The target is the putative uridine kinase C227.14 from the fission yeast Schizosaccharomyces pombe.

Target sequence: MALQVDAPDVSSYDELYNRAVELLKHQQRVLIGLAGGPGSGKSTLCAILAKAWNERFGSEIVKIIPMDGFHYSLEELDRFDNPEKARALRGAEWTFDADLFYSLVRLMKKITDRELYAPSFDHAIGDPVVDDICVEPKNRILIFEGNYLLLNKPPWSDACKLYDIKAYLPVEHSVARARVAHRHLVSGLCATEEEAIERTDRNDMINLTFVEKNMVTPDIVLQQLRLKTVKTSSL

The site spans helices, a strand and loops, and the binder is a 117-residue nanobody.

Starting sequence: QWQLVESGGGLVQAGGSLRLSCTASGFTFLKYYMGWYRQTAGNEREWVAFITRAGHTIYADSVKGRFTISRDNAKNTVYLQMNSLKPEDTAVYYCAAYPFPGDFDSWGQGTPVTVSS

This is the structural model for those sequences.
């Protein structure tokens, strides 16, 4: 997907790039923890940055590892004390396997000379896919992206000690709310706009507030993207 | 308490074969990479092989083509089939669960392998 970006202030993206490049002079692998709440656009931003940086380097130096591959599987959620609640609130911090995430961040930081694997999330299956993302030695910059990467709560906070750069993509609540509700409608999760808004307020906006209230201080606060094609009055 | 118990080591002539086993307990075996390391006296432990959760295998160059790692998640056991053994393969072999949750590397007692000329 090619996006036209109308972003008059990209200094935060340049700062992130310049810090990562400087670190590569002295270490084989650079880990970036890029956090943003639901509806922040972090996945889109990461894709744009990875494409741009890989083009500048002429190789696949950047690999993105989304946190969504670390959801507990549906089978695992069914073993919780209240499986209905666990399924209904999927996306909350406690519905992710944070210990596995921390373990893989440690592995990726320590072992840089052979291929390793991380899980992905398959939306058609509705579950994680084990070992779906291959990380190779040439992938010298790893961008972990997700809601809770900067959460000031173990083991998320332990993973923060391993990121070389902590980045945060803030989002206005009204923008996040609109984006997430729209996603729920388009995906078919909700049948009506009213249902989508209610679900967003009950789950996603609570998760966004939780992140904002409980995160460690980022090294870089990133600017939001402005999409140029077919301008819309609300986002 | 987690535990890793290696077995299957011994004395073998160059060109021979051995099969090492490692049985794990006290942790959720299927959620971790399992691996083999080896160590000679006075040297650092050397990585030999990994096997991932889905069964992808990765080998050190010195053993590629001669050694095969496998796992049986139902038995909480990882294996190392060692063929075409060389005197340079003489070492104490350790299995590991990596990365392990918490602050400690997961090492067993090891199993000695001696390859004679």
């Amino acid at each position: 997907m090619a996006l036209q970006v109308d972003a008059p202030d990209v200094s935060s993206y340049d700062e992130l790039y310049n810090r990562a490049v400087e670190l590569l002079k002295h270490q084989q692998r650079v880990l970036i923890g890029l956090a943003g709440g639901p509806g922040s656009g972090k996945s889109t931003l990461c894709a744009i940055l990875a494409k741009a940086w890989n083009e500048r380097f002429g190789s696949e130096i950047v690999k993105i590892i989304p946190m969504d591959g670390f959801h507990y599987s549906l089978e695992e959620l069914d073993r919780f004390d209240n499986p209905e609640k666990a399924r209904a609130l999927r996306g909350a911090e406690w519905t992710f396997d944070a210990d596995l995430f921390y373990s893989l961040v440690r592995l990726m930081k320590k072992i840089t000379d052979r291929e390793l694997y991380a899980p992905s999330f398959d939306h058609a299956i509705g579950d994680p896919v084990v070992d779906d993302i291959c990380v190779e030695p040439k992938n010298r910059i790893l961008i972990f992206e997700g809601n809770y990467l900067l959460l000031n709560k173990p083991p998320w906070s332990d993973a923060c000690k391993l990121y070389d750069i902590k980045a945060y993509l803030p989002v206005e609540h009204s923008v996040a709310r609109a984006r997430v509700a729209h996603r729920h409608l388009v995906s078919g999760l909700c049948a009506t706009e009213e249902e989508a808004i209610e679900r967003t307020d009950r789950n996603d906006m609570i998760n966004l507030t939780f992140v904002e209230k409980n995160m460690v201080t980022p090294d870089i606060v990133l600017q939001q993207l402005r999409l140029k094609t077919v301008k819309t009055s609300s986002l | 308490q987690w535990q890793l118990v290696e077995s299957g080591g011994g004395l073998v002539q160059a060109g021979g074969s051995l099969r090492l086993s490692c049985t794990a307990s006290g942790f959720t075996f299927l959620k971790y990479y399992m691996g083999w390391y080896r160590q000679t006296a006075g040297n650092e432990r050397e990585w030999v092989a990994f096997i991932t959760r889905a069964g992808h295998t990765i080998y050190a160059d010195s053993v590629k083509g001669r050694f095969t790692i496998s796992r049986d998640n139902a038995k909480n056991t990882v294996y190392l089939q060692m063929n075409s053994l060389k005197p340079e393969d003489t070492a104490v072999y350790y299995c590991a669960a990596y990365p392990f949750p918490g602050d400690f590397d997961s090492w067993g007692q090891g199993t000695p392998v001696t390859v004679s000329s």

On the target, Leu100, Leu104, Leu107, Ile111, Leu116 and Tyr117 offer hydrophobic surface. Glu76, Asp97, Asp99 and Asp131 supply negative charge, and Arg106, Lys110 and Arg114 positive charge. Numbering runs sequentially along each chain, not by an antibody scheme.

All structures and binding effects here are inferred by computation, not observed. Each design makes substitutions in the parent, the best nanobody so far, and is compared with it.

Problem: In CDR2, Ala54 rests against target Asp131 and hydrogen-bonds to it through the backbone. What consequence does Ala54Gly have for binding?

Solution: Predicted binding becomes stronger, and this design becomes the parent. Gly54 keeps the backbone bond. Binder His56 gains a hydrogen bond to target Asp131, while binder Arg53 loses its own and reaches target Leu100. Removing the methyl group may let the loop settle more comfortably.

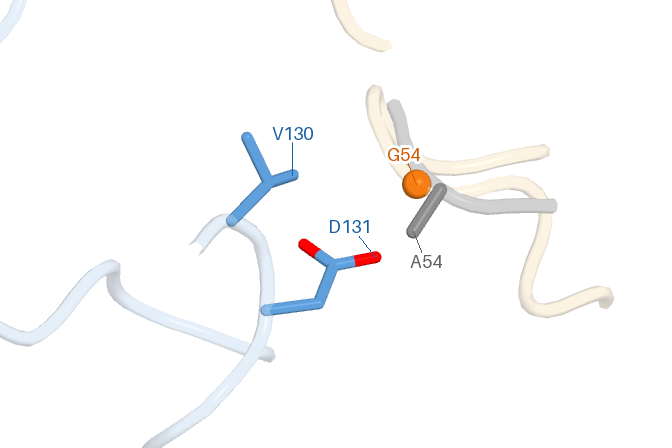
Ala54Gly beside target Val130 and Asp131, with the old side chain gray, the new one orange and target residues blue. Only one of the repeated predictions is pictured each time, with dashes for its possible hydrogen bonds; the text follows the consensus of the predictions, so the two can differ.

Problem: Thr52 in CDR2 hydrogen-bonds to target Asp131. Would Thr52Arg hurt how the nanobody sticks?

Solution: Yes, it is predicted to hurt badly, so the parent stays. No reliable bound arrangement emerges. Although arginine can pair with aspartate, it is probably too long for this space.

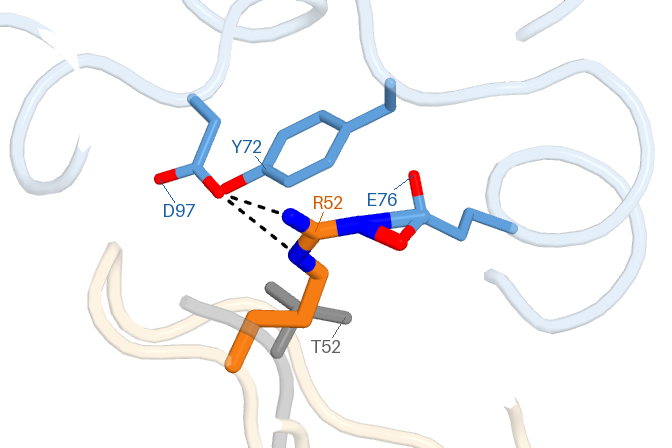
Thr52Arg, with the parent overlaid on the new pose, and target Tyr72, Glu76 and Asp97.

Problem: Lys31 in CDR1 forms salt bridges with target Glu76 and Asp97, and Ile58 in CDR2 touches target Arg114. Would a Lys31Asp + Ile58Tyr variant lose grip?

Solution: Yes, its predicted grip loosens greatly, and it is set aside. Its placement is uncertain. Aspartate facing two acidic residues suggests repulsion, but the bulkier tyrosine could also contribute.

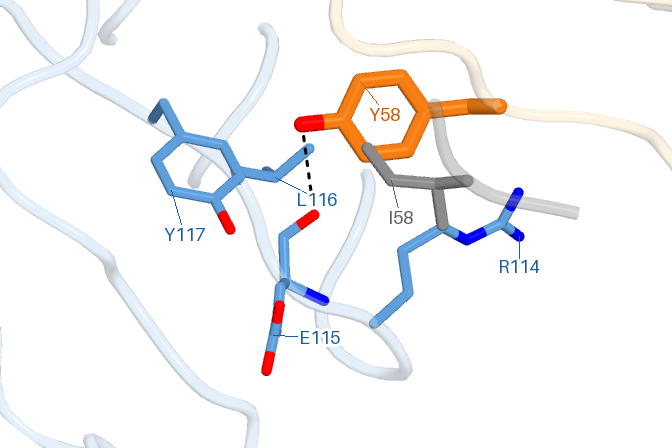
Ile58Tyr with target Arg114, Glu115, Leu116 and Tyr117.

Problem: Binder Phe104, in CDR3, lies against target Lys110. What does Phe104Trp do to binding?

Solution: Predicted binding is about unchanged, and the parent is kept. Tryptophan makes no steady target contact, and binder Tyr98 loses touch with target Leu107. A larger aromatic ring seems tolerable without offering an advantage.

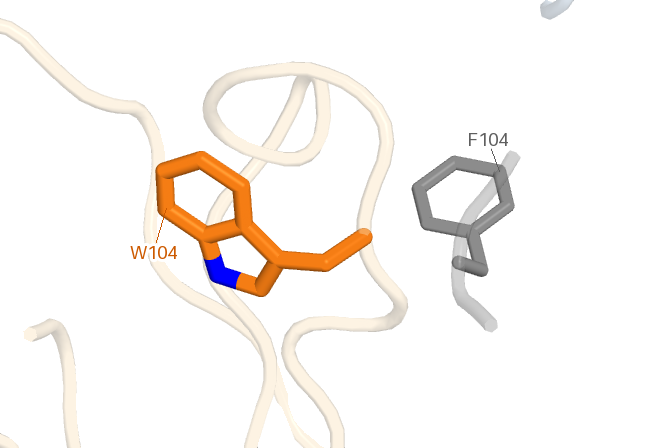
Phe104Trp, with the parent overlaid on the new pose.

Problem: Binder Lys31 pairs with target Glu76 and Asp97, while His56 in CDR2 touches target Tyr117 and hydrogen-bonds to Asp131. Would Lys31Arg + His56Lys hurt binding?

Solution: No, it is predicted to help slightly, and both substitutions are carried forward. Arg31 bridges only to target Asp97, and Lys56 lies against target Tyr117 and Asp131 without the hydrogen bond. Binder Ile58 trades target Arg114 for Tyr117. These contacts do not clearly explain the gain, and neither substitution can be credited alone.

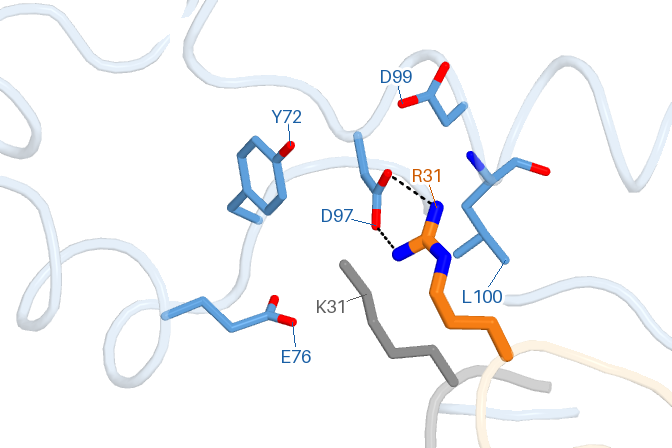
Lys31Arg with target Tyr72, Glu76, Asp97, Asp99 and Leu100.

Problem: Tyr98 in CDR3 touches target Leu107, Lys110 and Ile111 and hydrogen-bonds to the backbone of target Arg106. If Tyr98Arg were made, would the nanobody lose grip?

Solution: Yes, its computed grip loosens sharply, and tyrosine stays. No dependable pose is found. The likely problem is a positive charge placed against hydrophobic residues, with basic ones close by.

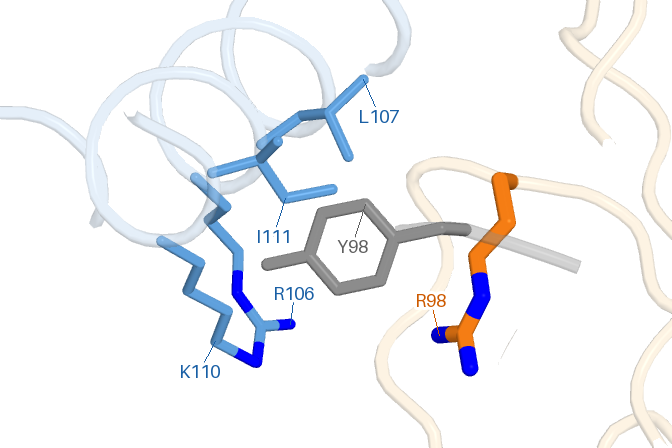
Tyr98Arg with target Arg106, Leu107, Lys110 and Ile111.

Problem: Binder Arg31 forms a salt bridge with target Asp97. How does Arg31Asp affect binding?

Solution: Predicted binding becomes far weaker, so arginine remains. The complex cannot be modelled with confidence. This time the charge reversal is tested alone, which supports the idea that the target's acidic patch repels aspartate.

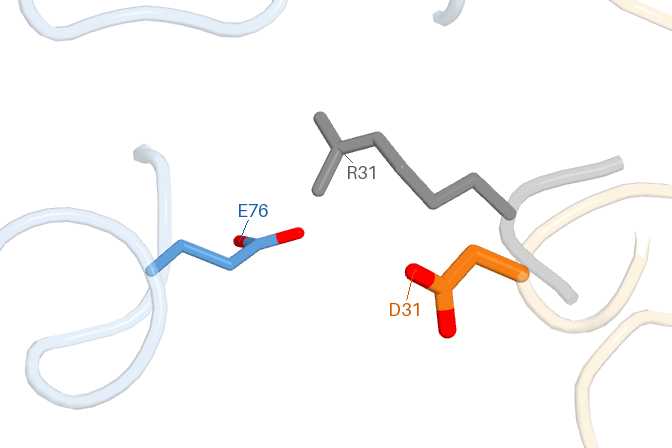
Arg31Asp near target Glu76, with the parent overlaid on the new pose.

Problem: Binder Tyr98 still contacts target Leu107, Lys110, Ile111 and the Arg106 backbone. Would Tyr98Ile hurt how the binder sticks?

Solution: No, it is actually predicted to help, and this design becomes the parent. Ile98 only grazes target Leu107 and Ile111, and the hydrogen bond is gone, while binder Arg53 picks up target Val130. A compact hydrophobic side chain may suit this patch, though the contacts alone do not account for the improvement.

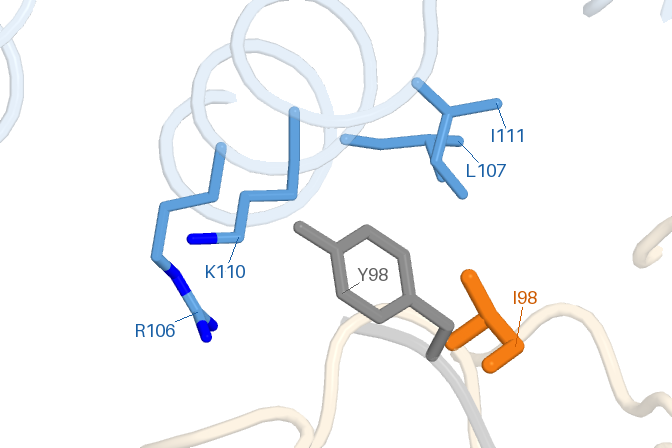
Tyr98Ile with target Arg106, Leu107, Lys110 and Ile111.

Problem: Binder Thr52 holds its hydrogen bond to target Asp131. Would the Thr52Asn variant lose grip?

Solution: Yes, its grip is expected to loosen greatly, and threonine is retained. No convincing complex emerges. Asparagine can also form hydrogen bonds, so this result and the arginine one suggest that threonine's small, branched shape matters.

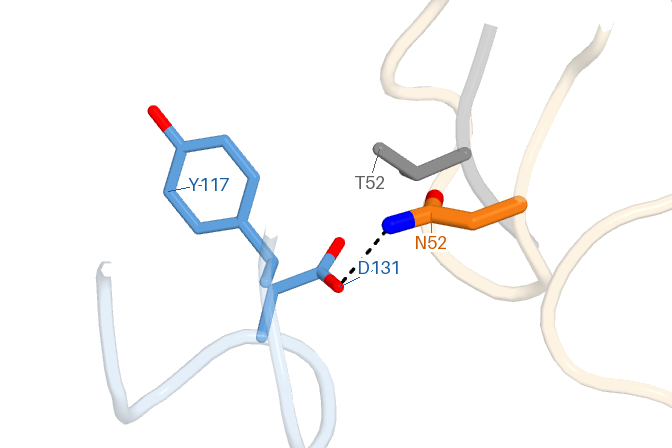
Thr52Asn with target Tyr117 and Asp131.

Problem: In the present parent, Phe104 has no steady contact with the target. What consequence does Phe104Ile have?

Solution: Predicted binding becomes much weaker, and the parent stands. The nanobody shifts: its Tyr32 meets target Leu100, Leu104 and Tyr117, while its Tyr33, Phe50 and Arg53 each lose a contact. Since tryptophan is tolerated, an aromatic ring here may support the shape of CDR3.

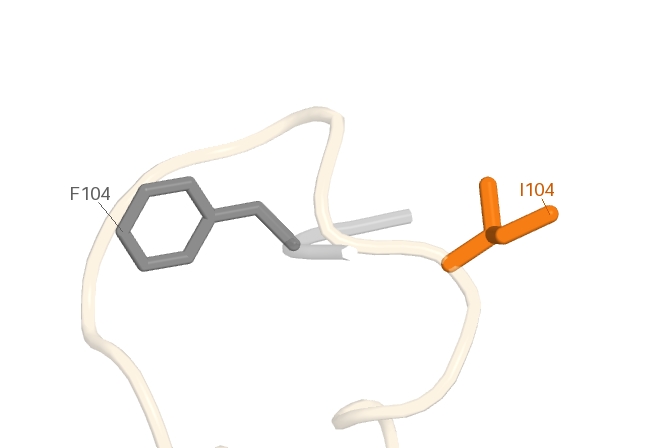
Phe104Ile, with the parent overlaid on the new pose.

Problem: Leu30 in CDR1 also lacks a steady target contact. Would Leu30Arg hurt binding?

Solution: No, a slight benefit is predicted, and Arg30 joins the parent. It finds no steady partner either, and binder Arg53 lets go of target Val130. The contacts leave the gain unexplained, although longer-range attraction to the acidic patch is possible.

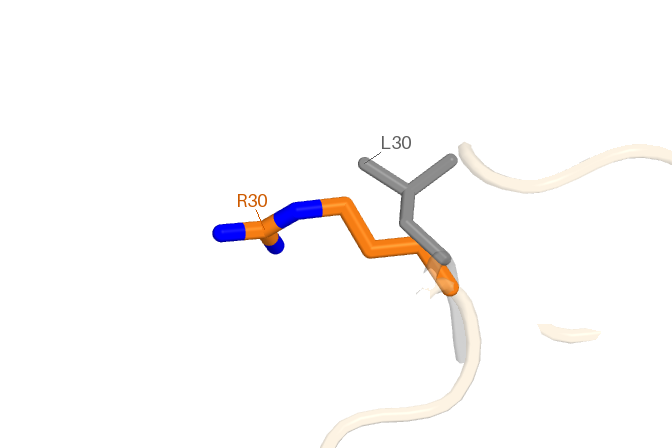
Leu30Arg, with no target residue close enough to be drawn.

Problem: The backbone of binder Gly54 hydrogen-bonds to target Asp131. If Gly54Asp were made, would the grip slip?

Solution: Yes, the modelled grip loosens drastically, so glycine stays. The binder has no trustworthy placement. Aspartate probably crowds the loop while bringing negative charge beside target Asp131.

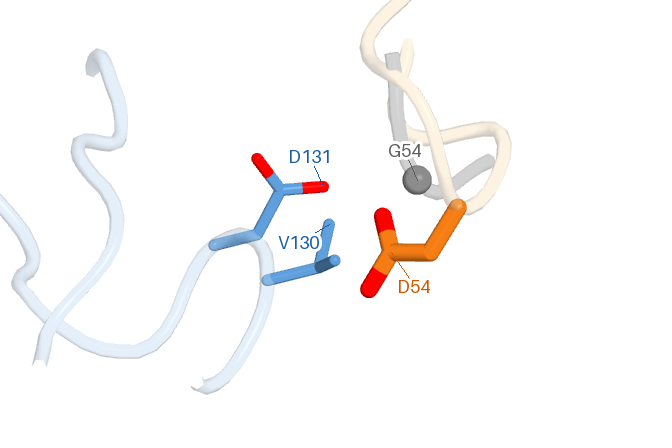
Gly54Asp with target Val130 and Asp131.

Problem: Binder Arg31 pairs with target Asp97. Tyr33, also in CDR1, touches target Leu107 and Leu116 and hydrogen-bonds to the backbone of target Tyr117. What does Arg31Asn + Tyr33Phe do to binding?

Solution: Predicted binding becomes far weaker, and neither substitution is kept. Asn31 merely brushes target Asp97, Leu100 and Ser103. Phe33 preserves the ring packing but has no hydroxyl for the hydrogen bond. Either lost polar interaction, or both, could be responsible.

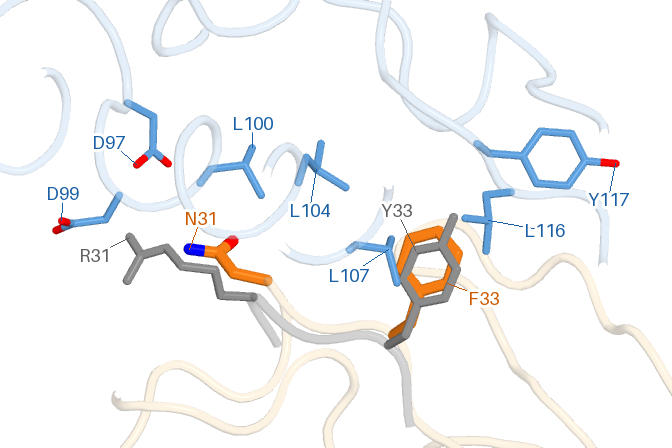
Arg31Asn + Tyr33Phe with target Asp97, Asp99, Leu100, Leu107, Leu116 and Tyr117.

Problem: Arg53 in CDR2 leans on target Leu100, and Phe100 in CDR3 bonds through its backbone to target Arg106. Would Arg53Phe + Phe100Glu hurt how the nanobody sticks?

Solution: No, it is predicted to help, and both enter the parent. Phe53 covers target Leu100 and Leu104. Glu100 keeps the backbone bond and adds salt bridges to target Arg106 and Lys110. Binder Arg30 and Arg31 gain bridges to target Asp97 and Asp99 respectively, while binder Gly54, Gly102 and Asp105 lose polar contacts. Both new side chains appear to match their surroundings, but their contributions cannot be separated.

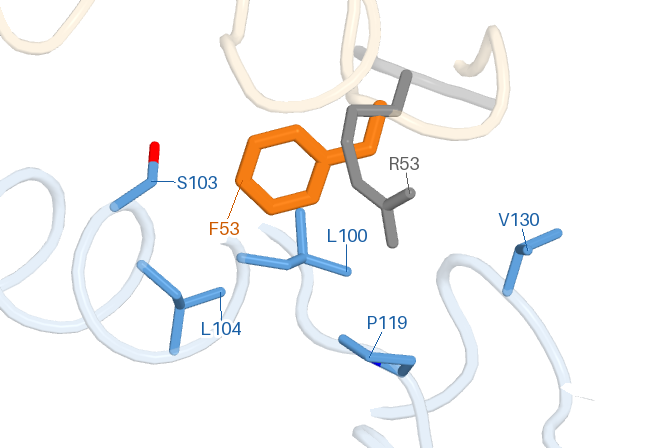
Arg53Phe with target Leu100, Ser103, Leu104, Pro119 and Val130.

Problem: Binder Gly54 now only skims target Val130 and Asp131. Would a Gly54Lys variant lose grip?

Solution: Yes, its predicted grip loosens, and glycine remains. Lys54 touches target Val130, and binder Gly102 and Asp105 regain their contacts. However, binder Glu100 loses its bridge to target Arg106, and binder Pro99 leaves target Ser103. Glycine outperforms alanine, aspartate and lysine, suggesting that a side chain here disturbs the fit.

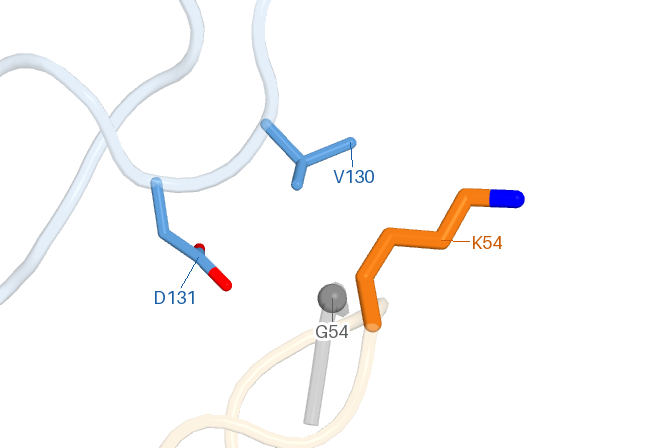
Gly54Lys with target Val130 and Asp131.

Problem: Binder Arg31 bridges to target Asp97 and Asp99, touches Leu100, and hydrogen-bonds to target Tyr72 and, through its backbone, Ser103. What consequence does Arg31Lys have?

Solution: Computed binding becomes weaker, so arginine is retained. Lysine keeps both salt bridges but misses target Tyr72. Arginine's broad guanidinium group apparently offers useful hydrogen bonding in addition to charge.

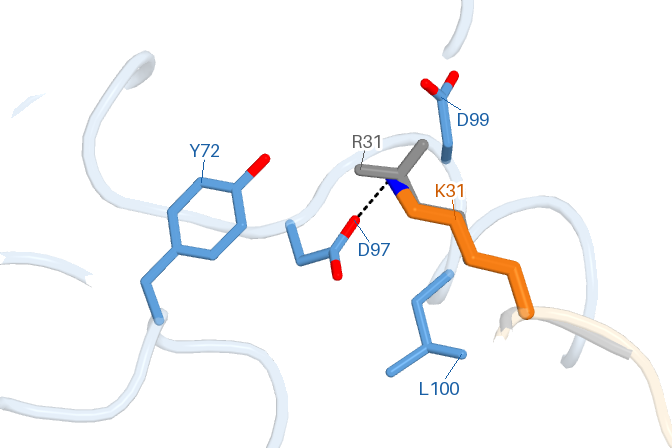
Arg31Lys with target Tyr72, Asp97, Asp99 and Leu100.

Problem: Binder Thr52 sits against target Tyr117 and hydrogen-bonds to Asp131, while binder Glu100 pairs with target Arg106 and Lys110. Would Thr52Arg + Glu100Phe hurt binding?

Solution: Yes, it is predicted to hurt severely, and the parent is unchanged. No reliable pose results. Thr52Arg is already damaging alone in an earlier parent, and removing the glutamate's charge may add to the harm.

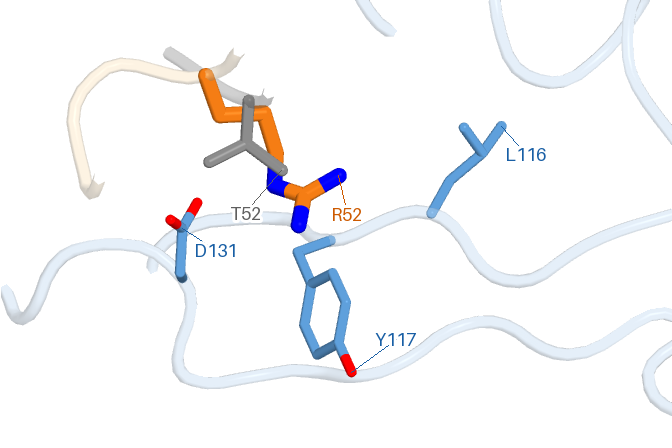
Thr52Arg with target Leu116, Tyr117 and Asp131.

The best design overall carries Leu30Arg + Lys31Arg + Arg53Phe + Ala54Gly + His56Lys + Tyr98Ile + Phe100Glu. It is predicted to bind far better than the start, and its interface is modelled with confidence.

Final sequence: QWQLVESGGGLVQAGGSLRLSCTASGFTFRRYYMGWYRQTAGNEREWVAFITFGGKTIYADSVKGRFTISRDNAKNTVYLQMNSLKPEDTAVYYCAAIPEPGDFDSWGQGTPVTVSS

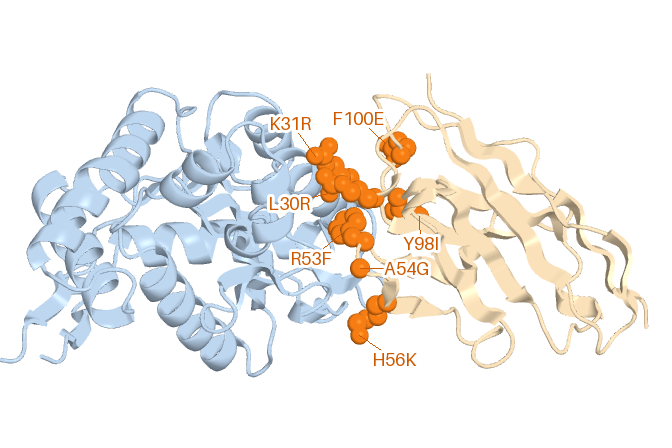
The final complex, with the target pale blue, the binder pale orange and side chains that differ from the start as orange spheres.

Against this target, the predictions favor a hydrophobic contact surface accompanied by complementary charges. Arginine at binder position 31 suits target Tyr72, Asp97 and Asp99, with slight help from arginine at 30. Phenylalanine at 53 and glutamate at 100, favored as a pair, meet the target's Leu100 and Leu104 and its Arg106 and Lys110 respectively. Isoleucine at 98 suits target Leu107 and Ile111, and binder Tyr33, Trp47, Phe50, Lys56, Ile58 and Pro99 complete the packing.

Near target Asp131, the predictions favor small binder residues: threonine at 52 and glycine at 54. They also favor an aromatic ring at binder position 104, even without steady target contact. They argue against aspartate at 31, arginine at 98, isoleucine at 104 and added bulk at 52 or 54.